# Antibody Fv design against a DUF493 domain-containing protein

The target is a DUF493 domain-containing protein from Bacteroidota.

Target sequence: MFMQSPQSPFGNNEKLKFPLSYDLKIIVISGNNHDDNKAMCEQIFVKLNVRFSNWRQKESKKGKYTSYTVHVRIIDEMMMKQLYAELNSIPGIKMAI

Starting Fv, with the heavy chain (HC) and light chain (LC) each numbered sequentially: VH: QVQLKESGPGLVAPSQSLSITCTVSGLSLSGHAMNWVRQPPGKGLEWLGMIALMGIAFYNSTLKSRLSISKDNSKSQIFLKMNSLQTIDDARYYCVRTSDDGVELEYWGQGTLVTVSA VL: QAVVTQESALTTSPGETVTLTCRSSTGAVTEAHYANWVQEKPDHLFTGLIGATDDRLPGVPARFSGSLIGDKAALTITGAQTEDEAIYFCALLSNAQWVFGGGTKLTVL

Folding the sequences together gives this model.
């Protein structure tokens, strides 16, 4: 059972109906190449059995960060909470939305 | 041009719930995260939370037990619900549209005043 | 929770350069905080000025610029105008949450 931290911004999303397929956006400070950034996220996807496809990226206009987009399938609320918690704990990843 | 307009109850009794609607015109909701921010009288700003493109909501961790954010893309509306209001919740409440990359607080509504009193 | 601190008030004159700062209680402000600057004018009128440290938002005059100076985010107004008299808030992204500073009242005499 996953227990939500009191300091976590992730709250109650009871209106969501699972399974969900959507474009997950991950914002990363520039410094690593794209393959390394994707690999860090993919290790989490594989660990949690999150299906993913169609990586895209967009550099910020001054090159200071990269916005990645990846299509994911989330089967339940537990998977969703674990995914966002683990992504936001990766050094260099500053926001997963 | 993008316009955001908040609509709320004005006056709320203590311990009751607040419901505010933000209506967006000029652009669809589907490309941008939407935020709620409040300003108590004579004080600064406090971020309450946001709702992402697909409907996942994120909250100020100190308030999350009392908050619910949802949206209806077909109506271009975002909703804030807050439970258990007290006078400390007196504020002007704003909706704010974020840029498409999620890191710029671009457009602000005019805000709606909420007063908690008997 | 992080506390974001700004000067409570600053005074400048038309044509002068003024810099407002934004500090975090958790340490140095970096590009990873995506500092935003927002202007509040009378009757609760808010306008986004700067996002992601130094990205000037559409329609914002070129005299407004953002930067990191030392451990702080900074908003610089080069050649202040009388209409720049306003309250300026910074916002920092920390732990997937936006945290606002207390605001700086800028007076232009």
């Amino acid at each position: 059972m996953f227990m939500q931290s009191p300091q976590s911004p992730f709250g109650n999303n009871e209106k969501l109906k699972f399974p969900l397929s959507y474009d997950l956006k991950i914002i990363v400070i520039s410094g690593n190449n794209h393959d390394d950034n994707k690999a860090m996220c993919e290790q989490i996807f594989v660990k949690l059995n999150v299906r993913f496809s169609n990586w895209r990226q967009k550099e910020s206009k001054k090159g200071k960060y990269t916005s990645y987009t990846v299509h994911v399938r989330i089967i339940d609320e537990m998977m969703m909470k674990q995914l966002y918690a683990e992504l936001n704990s990766i050094p260099g990843i500053k926001m997963a939305i | 041009q993008v316009q955001l307009k908040e609509s709320g109850p004005g006056l709320v009794a203590p311990s009751q719930s607040l419901s505010i609607t933000c209506t967006v015109s000029g652009l669809s909701l589907s490309g941008h995260a939407m935020n709620w921010v409040r300003q108590p009288p004579g004080k600064g700003l406090e971020w309450l939370g946001m709702i992402a493109l697909m409907g996942i909501a994120f909250y100020n961790s100190t308030l999350k037990s009392r908050l619910s954010i949802s949206k209806d893309n077909s109506k271009s509306q975002i909703f804030l619900k807050m439970n258990s209001l007290q006078t400390i919740d007196d504020a002007r409440y704003y909706c704010v549209r974020t840029s498409d990359d999620g890191v710029e607080l671009e457009y602000w509504g005019q805000g709606t005043l909420v007063t908690v009193s008997a | 929770q992080a506390v974001v601190t700004q000067e409570s008030a600053l005074t400048t004159s038309p044509g002068e350069t003024v810099t407002l700062t934004c500090r975090s209680s958790t340490g140095a402000v970096t590009e990873a905080h995506y500092a935003n600057w927002v202007q509040e004018k009378p009757d609760h009128l808010f306008t986004g000025l700067i996002g992601a440290t130094d990205d000037r938002l559409p329609g914002v005059p070129a005299r407004f610029s953002g930067s990191l100076i030392g451990d702080k985010a900074a908003l610089t107004i080069t050649g202040a105008q009388t209409e720049d008299e306003a309250i300026y808030f910074c916002a920092l992204l920390s732990n997937a949450q936006w945290v606002f500073g207390g605001g700086t009242k800028l007076t232009v005499l």

Every structure and binding outcome described here was predicted by computation, and none was measured.

## 1. HC V103I

The first variant enlarged HC V103, a CDR-H3 residue that rested against target Y65. It ranked about level with the starting design, which remained the current lead. The pose shifted and the isoleucine met target M95 instead, while HC D101 lost its hold on Y65. Contacts seem to have been traded with no net benefit.

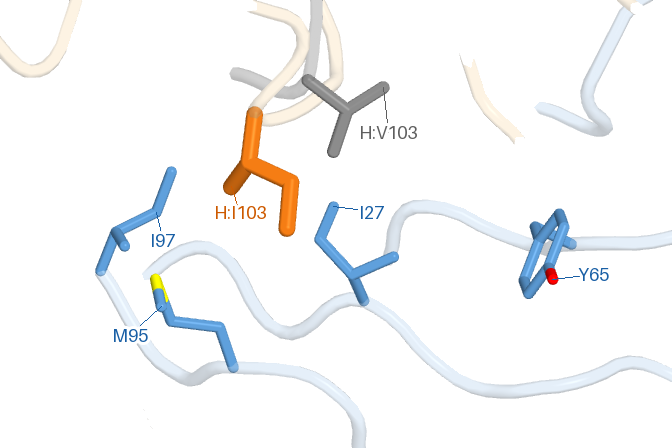
HC V103I near target I27, Y65, M95 and I97, with the old side chain in gray, the new one in orange and target residues in blue. Here and below, any dashes link polar atoms that lie close in one sampled model; the description keeps to bonds found in a majority of the models.

## 2. LC D54T

In CDR-L2, LC D54 formed salt bridges with target K62 and K64 and a backbone hydrogen bond to K62. With threonine there, the variant was expected to be a weaker binder and was dropped. No reliable pose emerged, so its contacts were unknown, but removing a negative charge beside this lysine-rich loop was a plausible cause.

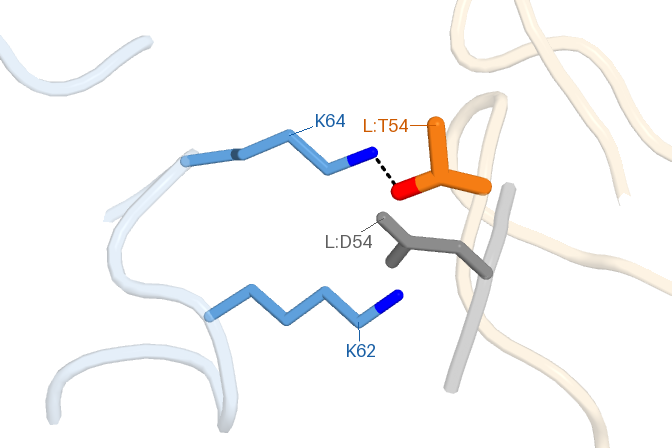
LC D54T with target K62 and K64.

## 3. HC M54P

HC M54, in CDR-H2, lay against target L20 and Y22 and was mutated to proline. The variant ranked far higher and became the current lead. Proline kept the same partners, while nearby HC I56, F58 and Y59 gained contacts with target L16, P9 and N12, respectively. Because proline restricts the backbone, it may have held the loop in a shape that suited this surface.

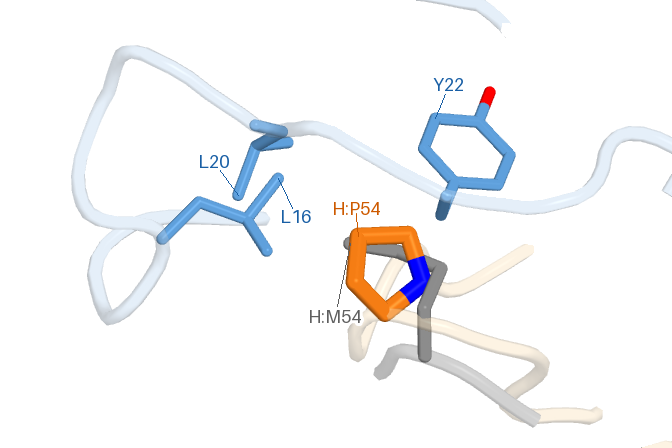
HC M54P with target L16, L20 and Y22.

## 4. LC T53V

LC T53, in CDR-L2, only grazed target K64. Mutating it to valine replaced a hydroxyl with a methyl group. This variant ranked lower than the current lead and was set aside. Valine made equally slight contact with K64, so the interface offered no clear explanation.

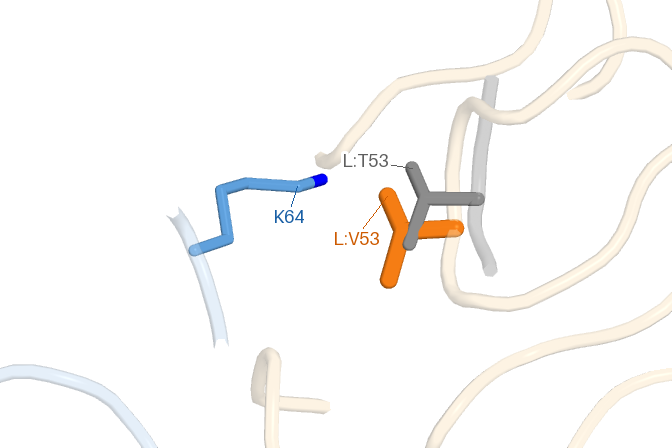
LC T53V beside target K64.

## 5. HC I56Y

Tyrosine replaced HC I56, which sat in CDR-H2 among target L16, L20, Y22, M80 and Y84. The result was expected to be a stronger binder and took over as the current lead.

In a shifted pose, the tyrosine lay against target M80, K81 and Y84. HC P54 also reached M80, and HC L53 met target K25 and I97, although contacts with target P9, F10 and N13 were lost. The broad ring probably suited this helical face, where it could cover both hydrophobic side chains and the aliphatic stem of a lysine.

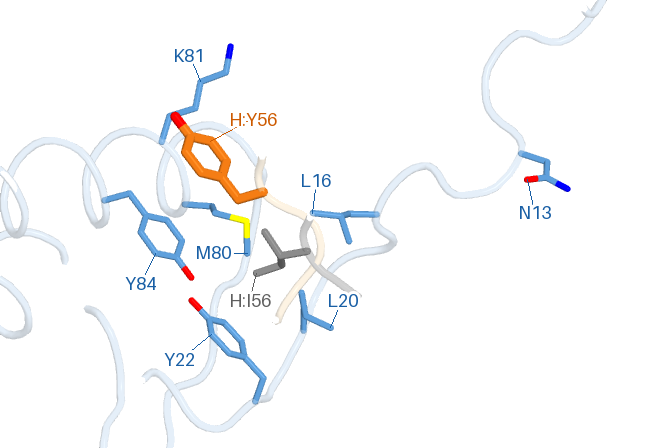
HC I56Y with target L16, L20, Y22, M80, K81 and Y84.

## 6. HC D100I

HC D100, in CDR-H3, made a salt bridge with target K58 and a backbone hydrogen bond to target K25. The isoleucine variant ranked below the current lead and was not kept. The backbone bond survived, but the salt bridge went, and neighboring HC D101 lost contact with target Y65. Isoleucine apparently offered too little in exchange for the charge pair.

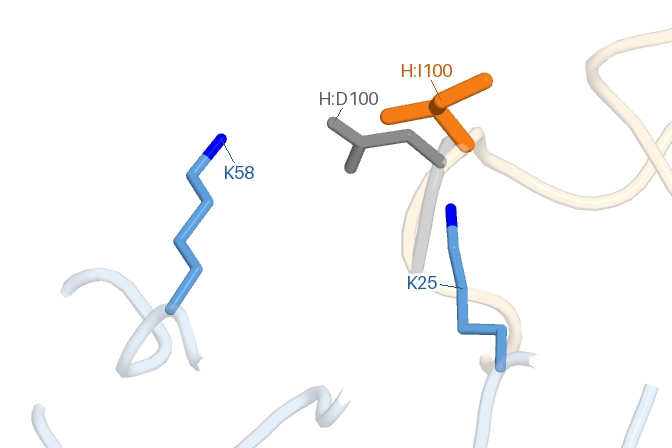
HC D100I with target K25 and K58.

## 7. HC T98A

HC T98, at the base of CDR-H3, had no consistent contact with the target and was trimmed to alanine. This variant ranked higher and became the current lead. Alanine made no lasting contact either, but HC D101 gained target I27 and HC V103 gained target M95. The effect was probably indirect, with a smaller residue letting the loop settle against the target's strands.

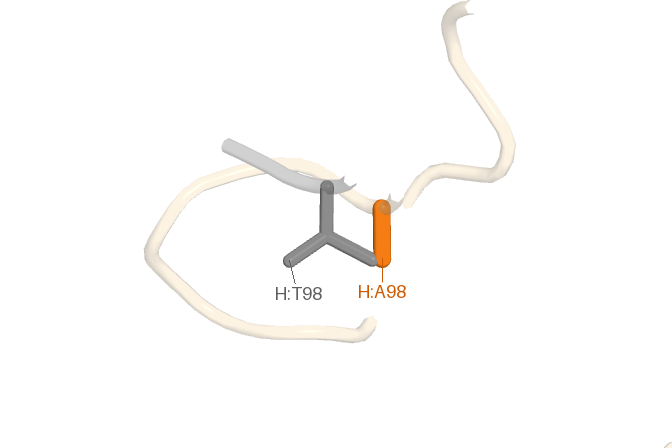
HC T98A, with no target residue close enough to be drawn.

## 8. LC E31D, Y34F and A96T

This variant combined three mutations. In CDR-L1, LC E31 formed a salt bridge with target K64, and LC Y34 nestled among target I27, I29, Y65 and K94. In CDR-L3, LC A96 only brushed target N88 and K94. Expected to be a stronger binder, the variant became the current lead, carrying all three forward.

Aspartate preserved the salt bridge, phenylalanine kept the tyrosine's partners, and threonine packed against N88. HC D101 gained a salt bridge with target K25, while the one between LC D55 and target K61 disappeared. A less polar ring at LC 34 or a closer fit at LC 96 could have helped, but no mutation was tested alone.

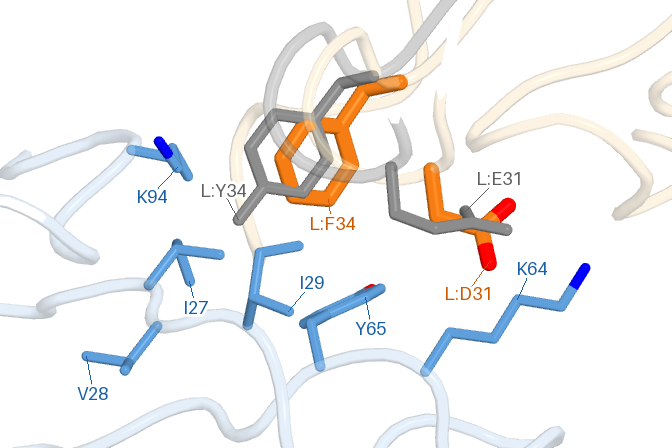
LC Y34F and E31D with target I27, I29, K64, Y65 and K94.

## 9. HC D101L

By now HC D101, in CDR-H3, formed a salt bridge with target K25, hydrogen bonded to target Y65 and S67, and touched target I27 and the Y65 side chain. Putting leucine there gave a lower-ranked variant, and the current lead stood. Leucine retained only the packing against Y65. Although similar in size to aspartate, it could supply neither the charge nor the side-chain hydrogen bonds, which likely explained the decline.

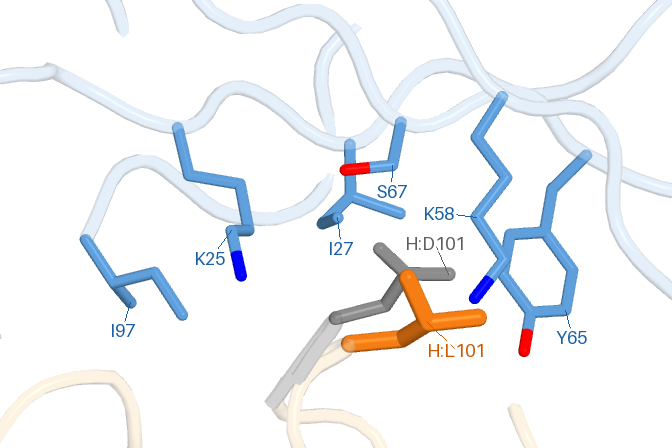
HC D101L with target K25, I27, Y65 and S67.

## 10. HC G102R

HC G102, in CDR-H3, made only glancing contact with target M95 and I97. The arginine variant was expected to be a weaker binder and was discarded. Arginine packed against target Y65 and hydrogen bonded to it, but the pose moved. HC A33 and M50 lost target I97, and HC D100 lost its backbone bond to target K25. The long, positive side chain may have been hard to accommodate on this lysine-rich face.

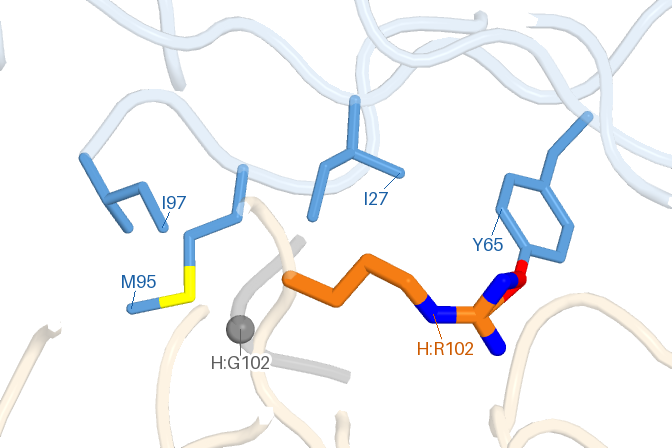
HC G102R with target I27, Y65, M95 and I97.

## 11. HC D100W

HC D100, still paired with target K58 and bonded through its backbone to target K25, was next mutated to tryptophan. The ranking was essentially unchanged, and the current lead was retained. In a shifted pose, the ring spread over target K25, K58 and S67, and the backbone bond persisted. HC D101, however, lost its links to target K25, I27 and S67. Broad packing apparently made up for the lost salt bridges, a compensation that isoleucine had not provided.

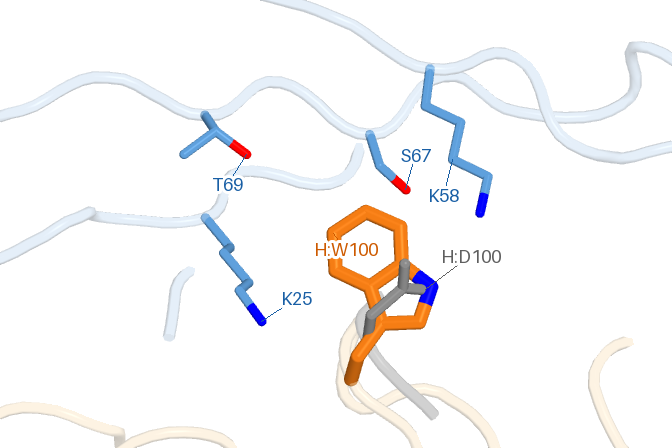
HC D100W with target K25, K58, S67 and T69.

## 12. HC F58V

HC F58, in CDR-H2, leaned on target Y84 and was reduced to valine. This variant ranked alongside the current lead and was not adopted. Valine had no persistent target contact, while LC W98 picked up target M95. Either the ring contributed little or the new contact offset its loss.

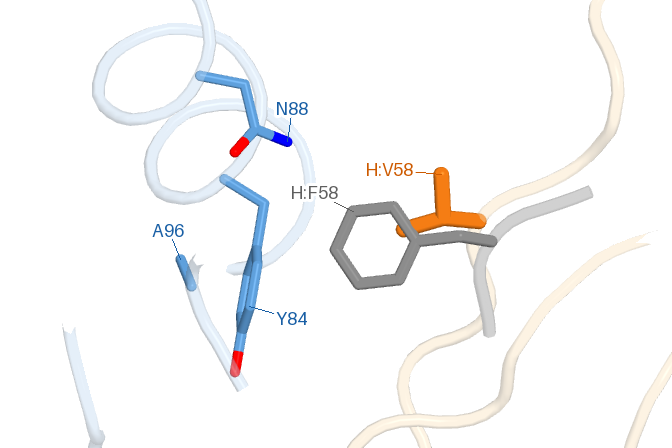
HC F58V with target Y84, N88 and A96.

## 13. LC D55G

Glycine replaced LC D55, a CDR-L2 residue that now only skimmed target K62. Predicted binding stayed about the same, so the current lead held. Glycine made no regular contact, and LC D54 lost its backbone hydrogen bond to K62. Of the adjacent aspartates, LC D54 appeared to be the one whose side chain mattered.

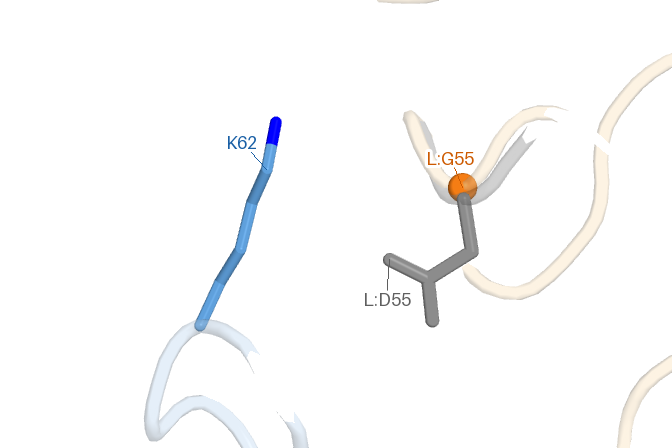
LC D55G beside target K62.

## 14. HC Y56L

HC Y56, lying against target M80, K81 and Y84, was mutated to leucine. The variant ranked lower and was not carried forward. Leucine kept M80 and Y84 and touched target F10, but did not reach K81. The salt bridge between HC D101 and target K25 also vanished. Together with the earlier isoleucine, this suggested that an aliphatic side chain covered the helix less well than tyrosine.

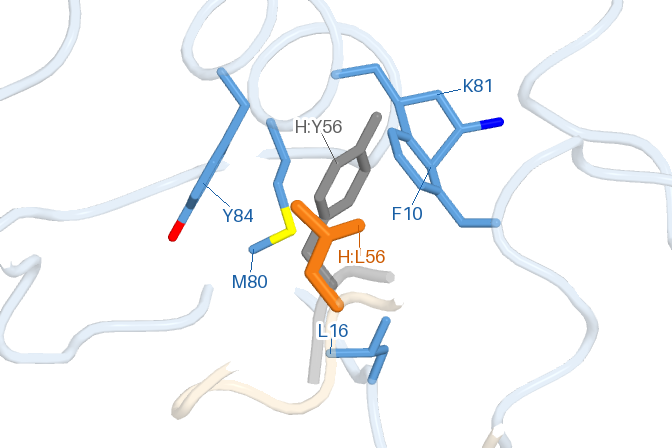
HC Y56L with target F10, M80, K81 and Y84.

## 15. HC F58G

Mutating HC F58 to glycine removed the whole side chain that rested on target Y84. The variant ranked much like the current lead, which stayed in place. Glycine had no stable target contact, and no compensating contact appeared. Read with the valine result, this implied that the ring was dispensable in this pose.

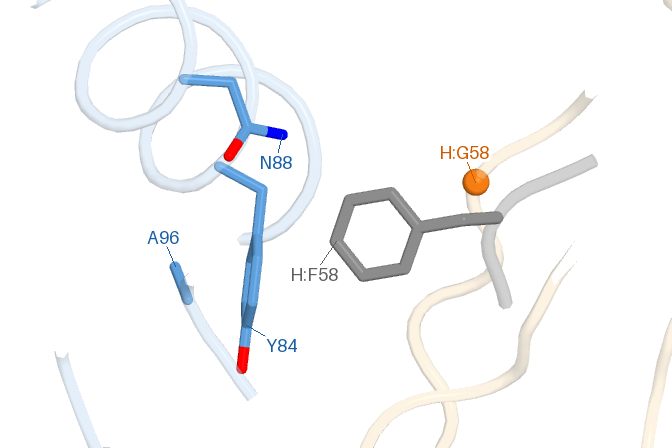
HC F58G with target Y84, N88 and A96.

## 16. HC A33F, G55S and V103A

These mutations spanned the heavy-chain CDRs. HC A33 sat against target I97, HC G55 lightly touched target L16, and HC V103 contacted target Y65 and M95. The variant was expected to be a far weaker binder than the current lead and was dropped.

Phenylalanine still met I97 and serine still grazed L16, but alanine kept only Y65. As the pose shifted, HC L53 lost I97, and HC D101 lost target K25 and I27. Crowding near I97, a less flexible CDR-H2 or the lost M95 contact could each have contributed, and their effects could not be separated.

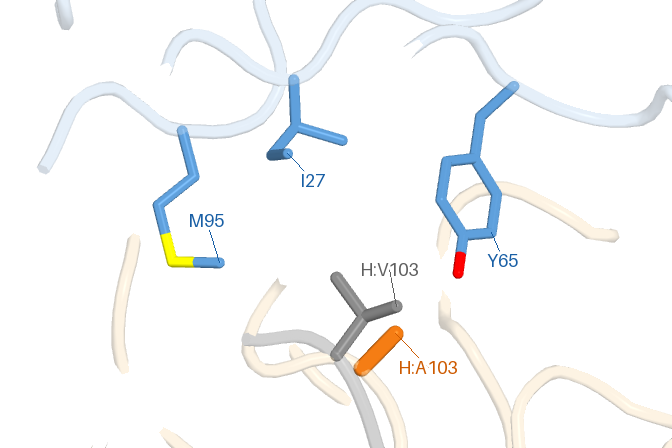
HC V103A with target I27, Y65 and M95.

## 17. HC Y56V, Y59R and D101S

HC Y56 covered target M80, K81 and Y84, while HC Y59, also in CDR-H2, had no sustained contact. HC D101 engaged target K25, I27, Y65 and S67. Mutating them together to valine, arginine and serine produced a lower-ranked variant, leaving the current lead unchanged.

The pose moved, valine lost K81, and arginine only brushed target G11 and N12. Serine kept its packing and hydrogen bond with Y65 but lost the other partners. The decline agreed with the single mutations at HC 56 and HC 101, though it could not be assigned to any one change.

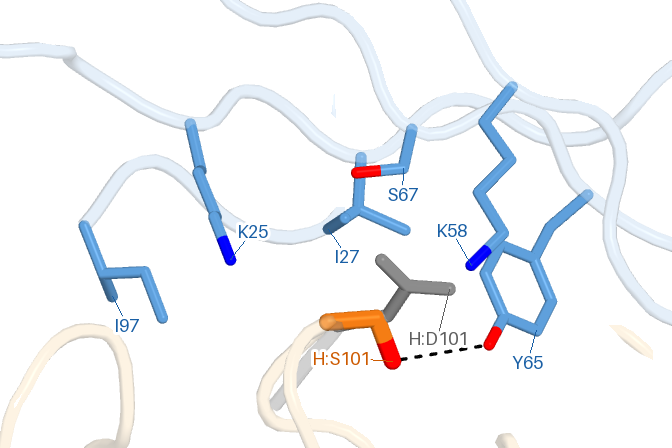
HC D101S with target K25, I27, Y65 and S67.

## The final design and what the target wants

The best design overall was variant 8, which carried HC M54P, I56Y and T98A with LC E31D, Y34F and A96T. It ranked far higher than the starting design, and its interface was predicted with confidence.

Final sequence: VH: QVQLKESGPGLVAPSQSLSITCTVSGLSLSGHAMNWVRQPPGKGLEWLGMIALPGYAFYNSTLKSRLSISKDNSKSQIFLKMNSLQTIDDARYYCVRASDDGVELEYWGQGTLVTVSA VL: QAVVTQESALTTSPGETVTLTCRSSTGAVTDAHFANWVQEKPDHLFTGLIGATDDRLPGVPARFSGSLIGDKAALTITGAQTEDEAIYFCALLSNTQWVFGGGTKLTVL

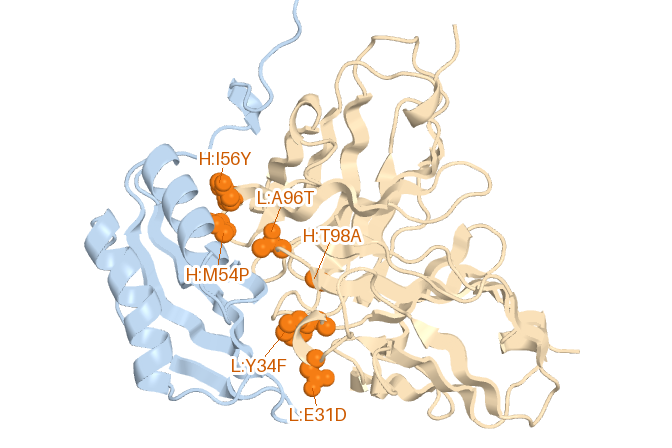
The whole final complex, with the target in pale blue, the binder in pale orange and side chains that differ from the start as orange spheres.

The predictions favored hydrophobic packing across the target's strands and helix. In CDR-H2, this meant proline at HC 54 against target Y22 and M80, and tyrosine at HC 56 over target M80, K81 and Y84. HC A33, M50, A52 and L53 surrounded target I97, while LC F34 covered target I27, I29, Y65 and K94, although these were not tested singly.

Opposite the target's lysines, the predictions favored acidic side chains: HC D101 for K25, LC D54 for K62 and K64, and HC D100 for K58, where a broad tryptophan did about as well. LC D31 also paired with K64. Small residues suited HC 98 and HC 102, whereas HC 58 and LC 55 tolerated even glycine.

The changes disfavored by the predictions were aliphatic residues at HC 56, HC 100 or HC 101, threonine at LC 54, valine at LC 53, arginine at HC 102, and the combination of HC A33F, G55S and V103A.